# Fitting a helical minibinder to a DUF302 protein

A protein surface that mixes nonpolar side chains, charged groups and exposed backbone poses a chemical problem. A partner must cover the nonpolar atoms closely without stranding the polar ones away from water or a hydrogen bond. A three-helix minibinder of 67 residues faced such a site on a DUF302 domain-containing protein from Pseudomonadota.

Target sequence: MESLPVRFTIDLPLERASALLRRELEREGFVVAGSVQPEGEDQDGKPASLALYAYHGPTMQAASRADRRVGLYMLCAVTIRPQNQGSSEIQGISPNQLAGVWGGRRLEQHAVAQRQHFERALSRLEFDHAPAEAAASIRRRAA

Starting binder sequence: MDPLIQWARDALDDLERRLRRKARENPREMAGTYRFVSAFIRAAREFERHNRAAFRRFFAFVDRARR

Predicted starting complex, target first:
Amino acid sequence: MESLPVRFTIDLPLERASALLRRELEREGFVVAGSVQPEGEDQDGKPASLALYAYHGPTMQAASRADRRVGLYMLCAVTIRPQNQGSSEIQGISPNQLAGVWGGRRLEQHAVAQRQHFERALSRLEFDHAPAEAAASIRRRAA
Amino acid sequence: MDPLIQWARDALDDLERRLRRKARENPREMAGTYRFVSAFIRAAREFERHNRAAFRRFFAFVDRARR
Repeated sequence: MESLPVRFTIDLPLERASALLRRELEREGFVVAGSVQPEGEDQDGKPASLALYAYHGPTMQAASRADRRVGLYMLCAVTIRPQNQGSSEIQGISPNQLAGVWGGRRLEQHAVAQRQHFERALSRLEFDHAPAEAAASIRRRAA
Repeated sequence: MDPLIQWARDALDDLERRLRRKARENPREMAGTYRFVSAFIRAAREFERHNRAAFRRFFAFVDRARR
């Protein structure tokens, strides 16, 4: 059974969602390397969507000493799309599956560690900002 | 061309070749992984196209980090 991207909605418009996502990633030790607007701008000249690219600094350093090619491998991507008035959809792609394609158990261990940090950052954002109905459900399920 | 960018492009090409090989060898097991990794490869190429300076800075950081 393959892993799917992390996907959830938060009750924040794109700009605020982006700022808080960056903050949560940085709190977990990620560096946001850059952002892009993969769907260009909307009619008002604002981003139609946003993609952030980040890597976990300590994990990247450890893995990169073993293989210079690993840097691309450890790059995480997160997209943010406006969903409704005042809400955004977040979708994150973890490098864990990239490591499986290139092989190597040691590289997979680094990728799993980074994925855990990545998922913690995204889970905090979801927990703090999920729509009211979803937030109640998340709190009942969280342990 | 910038050697760091060329190296990153070569790494993306290598990842794509490996992905295709694994998908041919075990198509049912790899179906979901293929979708994820294909999306990642596409996103990384869009990153370079839309913001080459940030893309290059990332690989410059990776190069320094291995020292």

All structures and binding outcomes described here were computed, and none was measured.

## Helix 2 and the tip of helix 3

The first variant, Phe36Gly + Arg66Ser, ranked far higher than the start and became the running best. The starting design could not be placed reliably on the target, so there were no earlier contacts to compare. In the new model, Gly36 in binder helix 2 grazed target Gln97, and Ser66 at the end of helix 3 rested against target Arg68. Removing a bulky ring may have let helix 2 approach, and removing a positive charge may have eased repulsion from that arginine. Neither swap was tested alone, so the credit belonged to the pair.

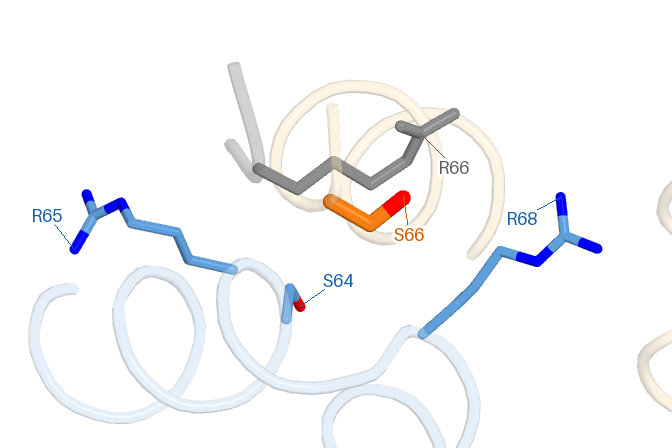
Binder swap Arg66Ser, with the old side chain in gray, the new one in orange, and target Ser64, Arg65 and Arg68 in blue. Only one of the repeated predictions is pictured each time, with dashes for its possible hydrogen bonds; the text counts only contacts that most of the models share.

## The aromatic center

Phe40Ala + Phe58Gln scored far below the running best. In helix 2, Phe40 had lain against target Tyr73, Leu75, Pro95 and Leu98, of which alanine reached only Pro95. In helix 3, Phe58 had met target Tyr55, Leu72 and Leu75, whereas glutamine sat against Gly71 and hydrogen-bonded to its backbone. The backbone hydrogen bond from binder Ala11 to target Tyr73 also disappeared. The new polar contact probably could not repay so much lost nonpolar burial, though each swap's share was unknown.

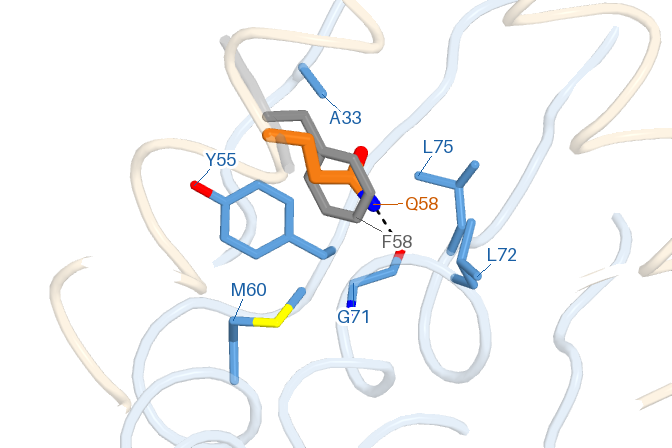
Binder swap Phe58Gln among target Ala33, Tyr55, Met60, Gly71, Leu72 and Leu75.

With Phe47Ile, in helix 2, predicted binding was much weaker. The phenyl ring had covered Ala33, Gly34 and Tyr53 on the target's strands, along with Leu75. Isoleucine kept Tyr53 but otherwise met only Val36, and binder Leu15 lost touch with target Leu98 and Val101. Hydrophobicity alone seemed insufficient: a flat ring can lie over small residues such as alanine and glycine in a way that a branched chain cannot.

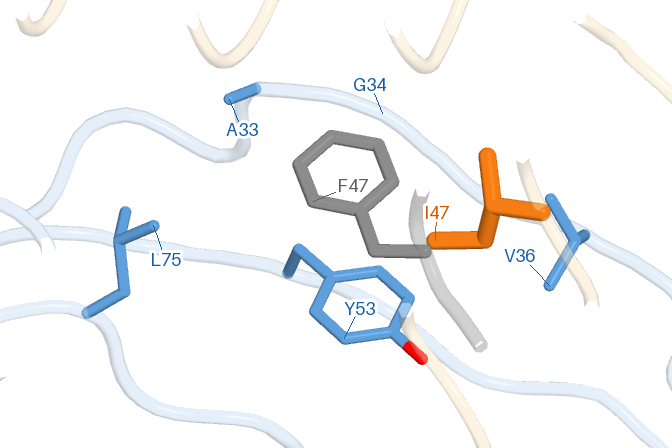
Binder swap Phe47Ile beside target Ala33, Gly34, Val36, Tyr53 and Leu75.

## Along the target's helices

Phe59Tyr + Ala65Thr, both in helix 3, ranked lower than the running best. Phe59 had leaned on target Arg68 and Leu72; tyrosine kept Leu72 and hydrogen-bonded to its backbone, but left Arg68. Threonine pressed against target Gln61 and Ser64, which alanine had only brushed. Elsewhere, binder Trp7, Phe58 and Val62 parted from target Arg69, Leu72 and Arg68, respectively. These scattered losses may have outweighed the local gains.

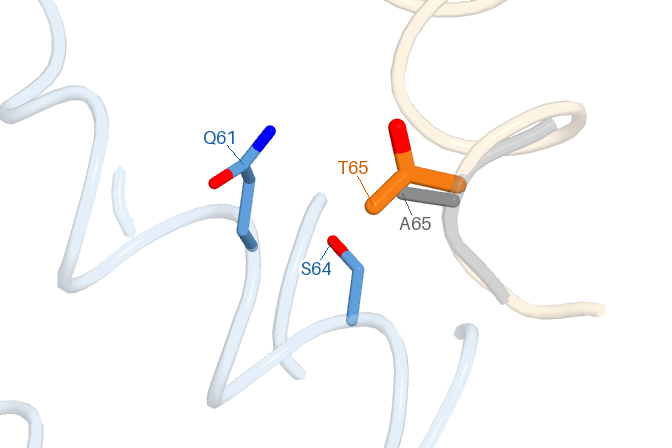
Binder swap Ala65Thr near target Gln61 and Ser64.

The modelled interface deteriorated with Lys22Ile + Thr33Trp. In helix 1, isoleucine touched target Val101 as lysine had. In helix 2, tryptophan spread across target Ser3, Gln97, Leu98, Gly100 and Val101, but gave up threonine's hydrogen bond to Gln97, while binder Leu19 lost contact with Val101. The wider footprint may have come at the expense of existing interactions, although the loss of lysine could also have mattered.

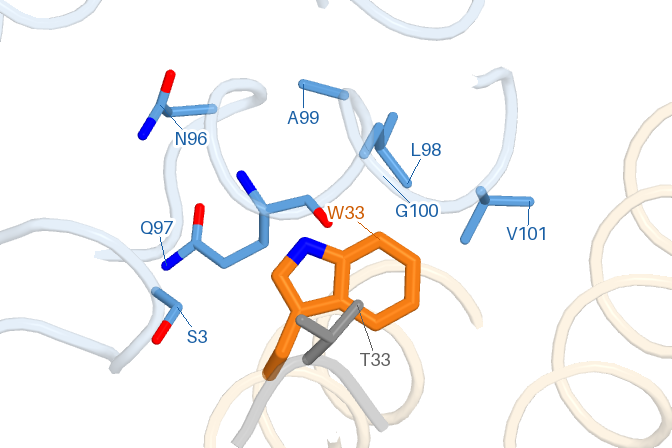
Binder swap Thr33Trp with target Ser3 and the stretch from Asn96 to Val101.

Trp7Tyr + Val62His was predicted to bind far more weakly. Trp7 in helix 1 had lain along target Arg68 and Arg69, and the smaller tyrosine reached only Arg68. Val62 in helix 3 had fitted against target Met60, Arg68 and Gly71; histidine exchanged Arg68 for Tyr55. Binder Phe59 and Asp63 also lost Arg68. Arginine offers both a flat charged group and a nonpolar stem for packing, and the pair of swaps appeared to loosen the binder's hold around these arginines.

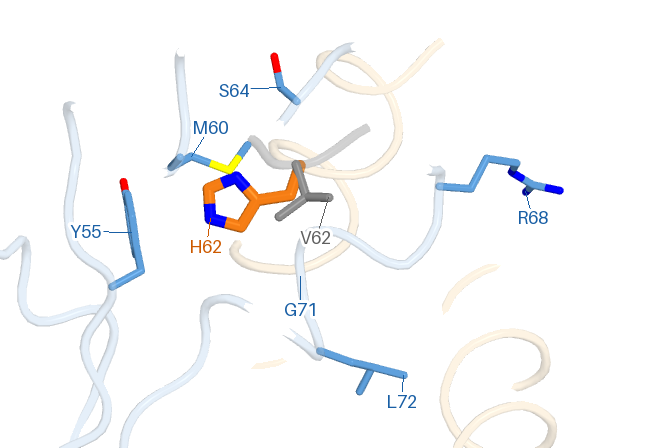
Binder swap Val62His among target Tyr55, Met60, Ser64, Arg68, Gly71 and Leu72.

## The faces of helices 1 and 2

Arg35Tyr, in helix 2, ranked about level with the running best and was not kept. Arginine had only skimmed target Leu4, while tyrosine settled against Leu4 and Pro5. Extra contact near the start of the target chain apparently counted for little.

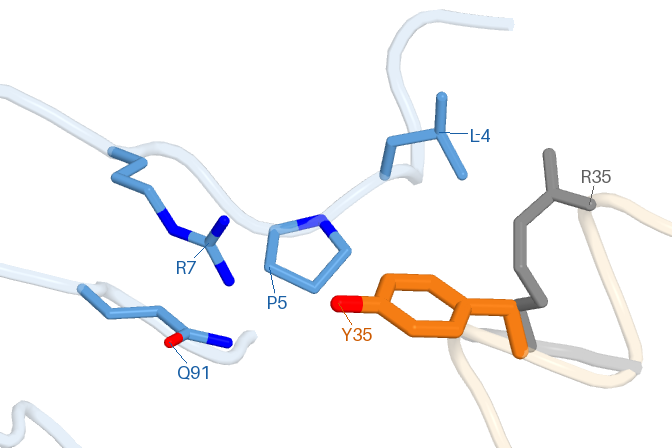
Binder swap Arg35Tyr near target Leu4, Pro5, Arg7 and Gln91.

Phe47Tyr scored below the running best. The ring still met target Gly34, Tyr53 and Leu75, but a hydrogen bond to the backbone of Ala33 replaced the packing against that residue. The penalty was smaller than with isoleucine, consistent with a preference for an aromatic ring. The hydroxyl may have cost more in lost hydration or crowding than its hydrogen bond returned.

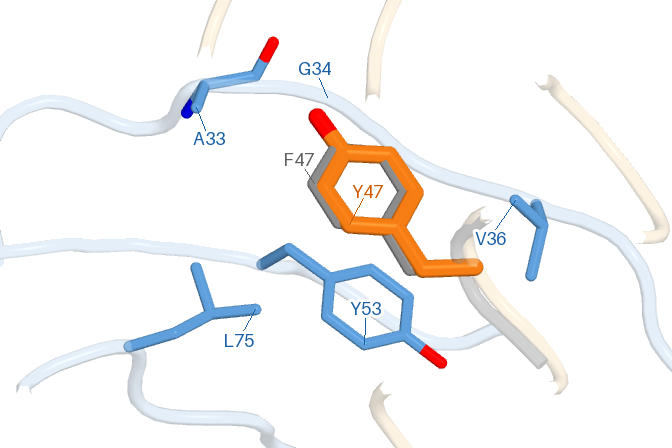
Binder swap Phe47Tyr beside target Ala33, Gly34, Val36, Tyr53 and Leu75.

With Leu19Tyr, in helix 1, predicted binding was weaker. Both side chains lay against target Val101, so the contacts did not explain the difference. A compact aliphatic group may simply have suited the valine better than a long ring with a polar tip.

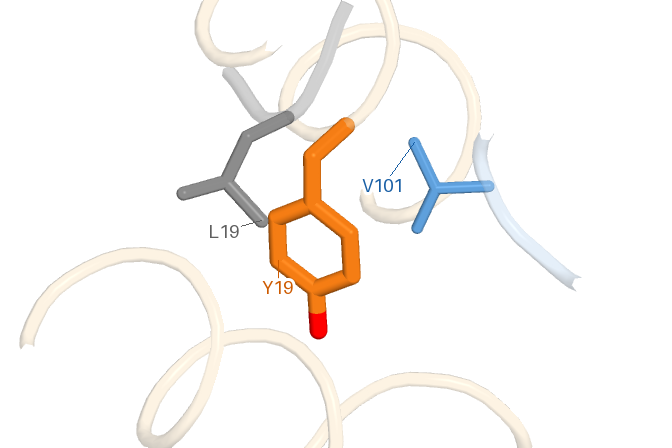
Binder swap Leu19Tyr next to target Val101.

Gly32Asp, in helix 2, left the ranking essentially unchanged and was not carried forward. Glycine had made glancing contact with target Leu4 and Gln97, and aspartate made it with Gln97 alone. The added charge probably remained in water, where it would neither help nor hinder much.

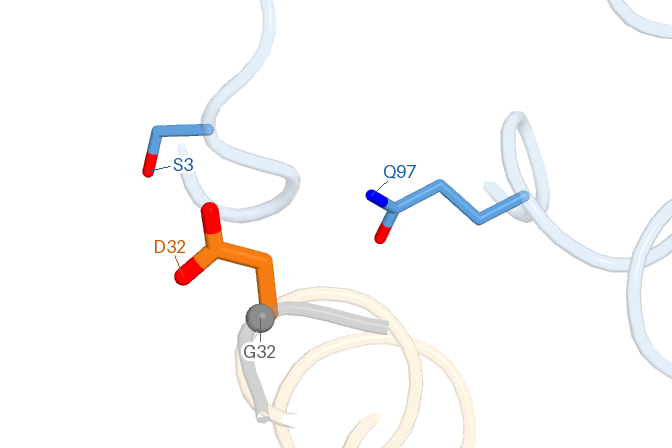
Binder swap Gly32Asp near target Ser3 and Gln97.

Phe40Trp was predicted to bind much more tightly and became the running best. Tryptophan preserved the contacts of this helix 2 position with target Tyr73, Pro95 and Leu98, and extended to Ile93. Packing against target Leu75 gave way to a hydrogen bond with its backbone, and binder Gly32 gained a backbone hydrogen bond to target Gln97. An indole is larger than a phenyl ring and carries an NH donor, so it plausibly filled the pocket more fully while satisfying a polar group within it. Because this swap came alone, the gain could be assigned to it.

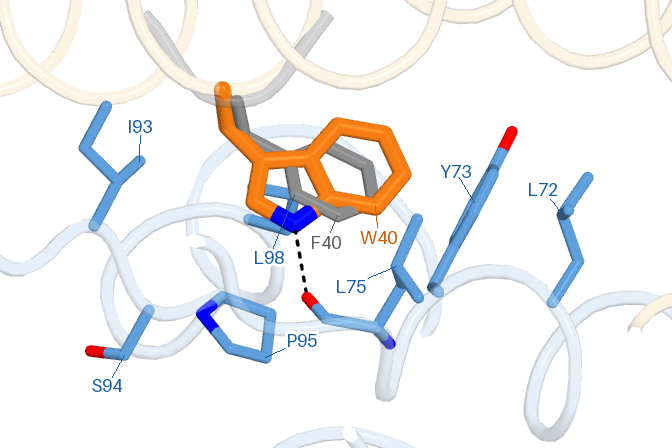
Binder swap Phe40Trp among target Leu72, Tyr73, Leu75, Ile93, Ser94, Pro95 and Leu98.

## The target's strands and the Val101 patch

Ala54Thr + Phe58Val, both in helix 3, ranked far lower than the new running best. Threonine made firmer contact with target Ala33 than alanine had. However, Phe58 had spanned target Ala33, Tyr55, Met60, Leu72 and Leu75, and valine retained only Tyr55 and Met60. Binder Phe47 also lost target Ala33 and Gly34, and binder Asn51 lost its hydrogen bond to the backbone of target Ser35. Both variants that removed the Phe58 ring fared very poorly, suggesting that its reach mattered, but each carried a second swap.

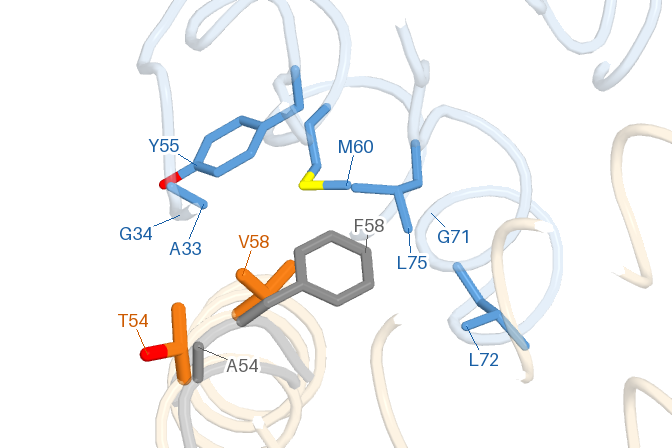
Binder swaps Ala54Thr + Phe58Val with target Ala33, Gly34, Tyr55, Met60, Gly71, Leu72 and Leu75.

With Leu19Tyr + Lys22Tyr, in helix 1, the modelled interface deteriorated. Both tyrosines touched target Val101, as their predecessors had, but lysine's contact with target Gly100 was gone. Binder Leu15 lost Val101, and the hydrogen bond between binder Gly32 and target Gln97 disappeared. Rings a helical turn apart may have crowded this small patch. Leu19Tyr had already ranked lower in the earlier background, so this variant did not establish the effect of Lys22Tyr.

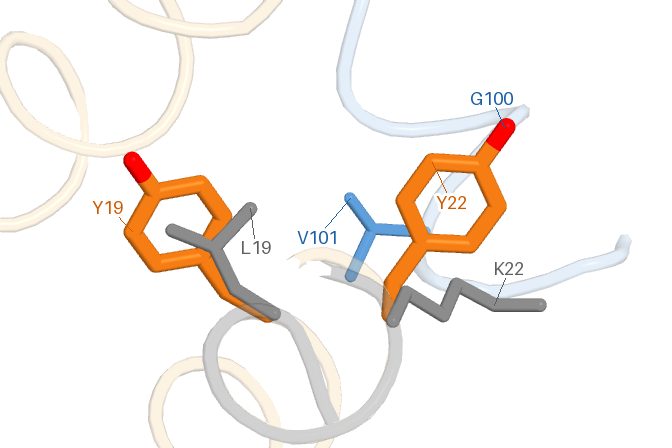
Binder swaps Leu19Tyr + Lys22Tyr beside target Gly100 and Val101.

Phe47Asn scored far below the running best. Like isoleucine, asparagine met target Val36 and Tyr53 while leaving Ala33, Gly34 and Leu75. Further along helix 2, binder Trp40 lost target Pro95, and Gly32 lost its hydrogen bond to target Gln97. A small polar amide was presumably a poor cover for the surface that the phenyl ring had buried.

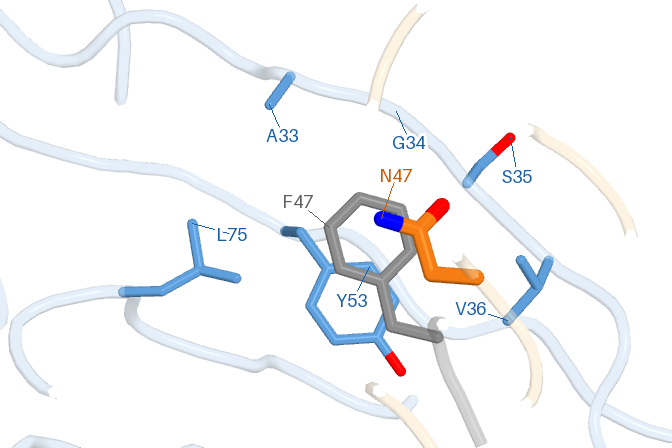
Binder swap Phe47Asn beside target Ala33, Gly34, Ser35, Val36, Tyr53 and Leu75.

Lys22Asn + Asn51Trp ranked far lower, and the binder could no longer be positioned with confidence. Previously, Lys22 had rested on target Gly100 and Val101, and Asn51, in the loop between helices 2 and 3, had hydrogen-bonded to the backbone of target Ser35. A bulky indole might have disrupted that loop contact, and a shorter residue 22 might have fallen short of its partners. Without a reliable structure, both explanations remained conjecture.

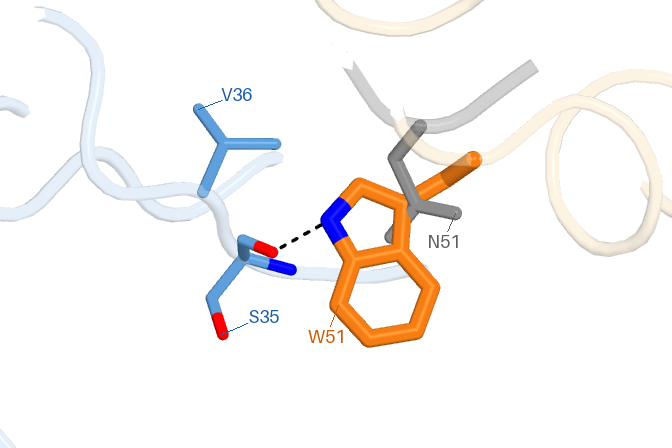
Binder swap Asn51Trp near target Ser35 and Val36.

Lys22Tyr alone was predicted to bind more weakly than the running best. Tyrosine kept target Val101 but lost Gly100, and binder Leu15 again parted from Val101. A new contact between binder Ser66 and target Ser64 did not make up the difference. Lysine's long, flexible chain may have followed this target helix more easily than a rigid ring could.

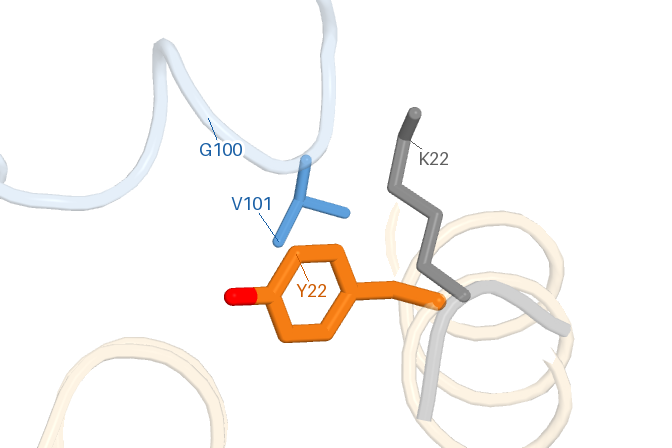
Binder swap Lys22Tyr beside target Gly100 and Val101.

## The whole interface

The best design overall carried Phe36Gly + Phe40Trp + Arg66Ser. It ranked far higher than the start, and its interface was predicted with confidence.

Final binder sequence: MDPLIQWARDALDDLERRLRRKARENPREMAGTYRGVSAWIRAAREFERHNRAAFRRFFAFVDRASR

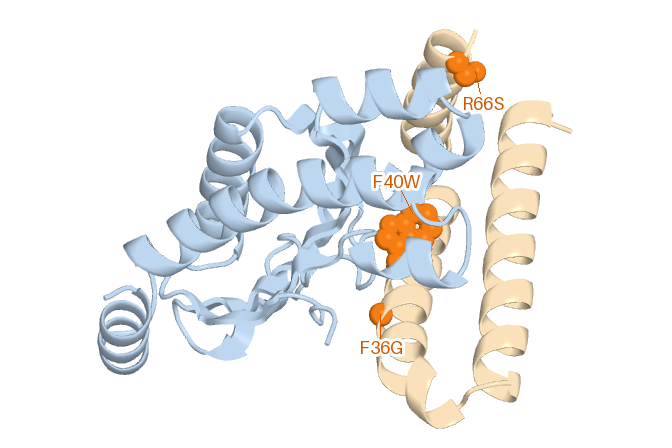
The final complex, with the target in pale blue, the binder in pale orange, and the side chains that differ from the start as orange spheres.

The predictions favored a binder built around well-fitted aromatic side chains. Position 40 did best with tryptophan, which reached target Ile93 and hydrogen-bonded to the Leu75 backbone. Position 47 did best with phenylalanine over target Ala33, Gly34 and Tyr53. Phenylalanine also appeared valuable at position 58, although that evidence came only from paired swaps.

Around this center, the models preferred binder Leu19 and Lys22 against target Val101. Paired swaps gave more tentative support to small residues at binder positions 36 and 66, and to keeping Trp7, Phe59 and Val62 around target Arg68. Binder Asp14 and Asp63 formed salt bridges with target Arg69 and Arg68, respectively, though neither aspartate was varied. Binder positions 32 and 35 tolerated the swaps tried there without benefit.

The predictions argued against shrinking the central rings, adding a hydroxyl at position 47, or placing tyrosines beside target Val101. They favored a new hydrogen bond when the surrounding nonpolar packing was largely preserved and extended, and disfavored variants that simply traded packing away for one.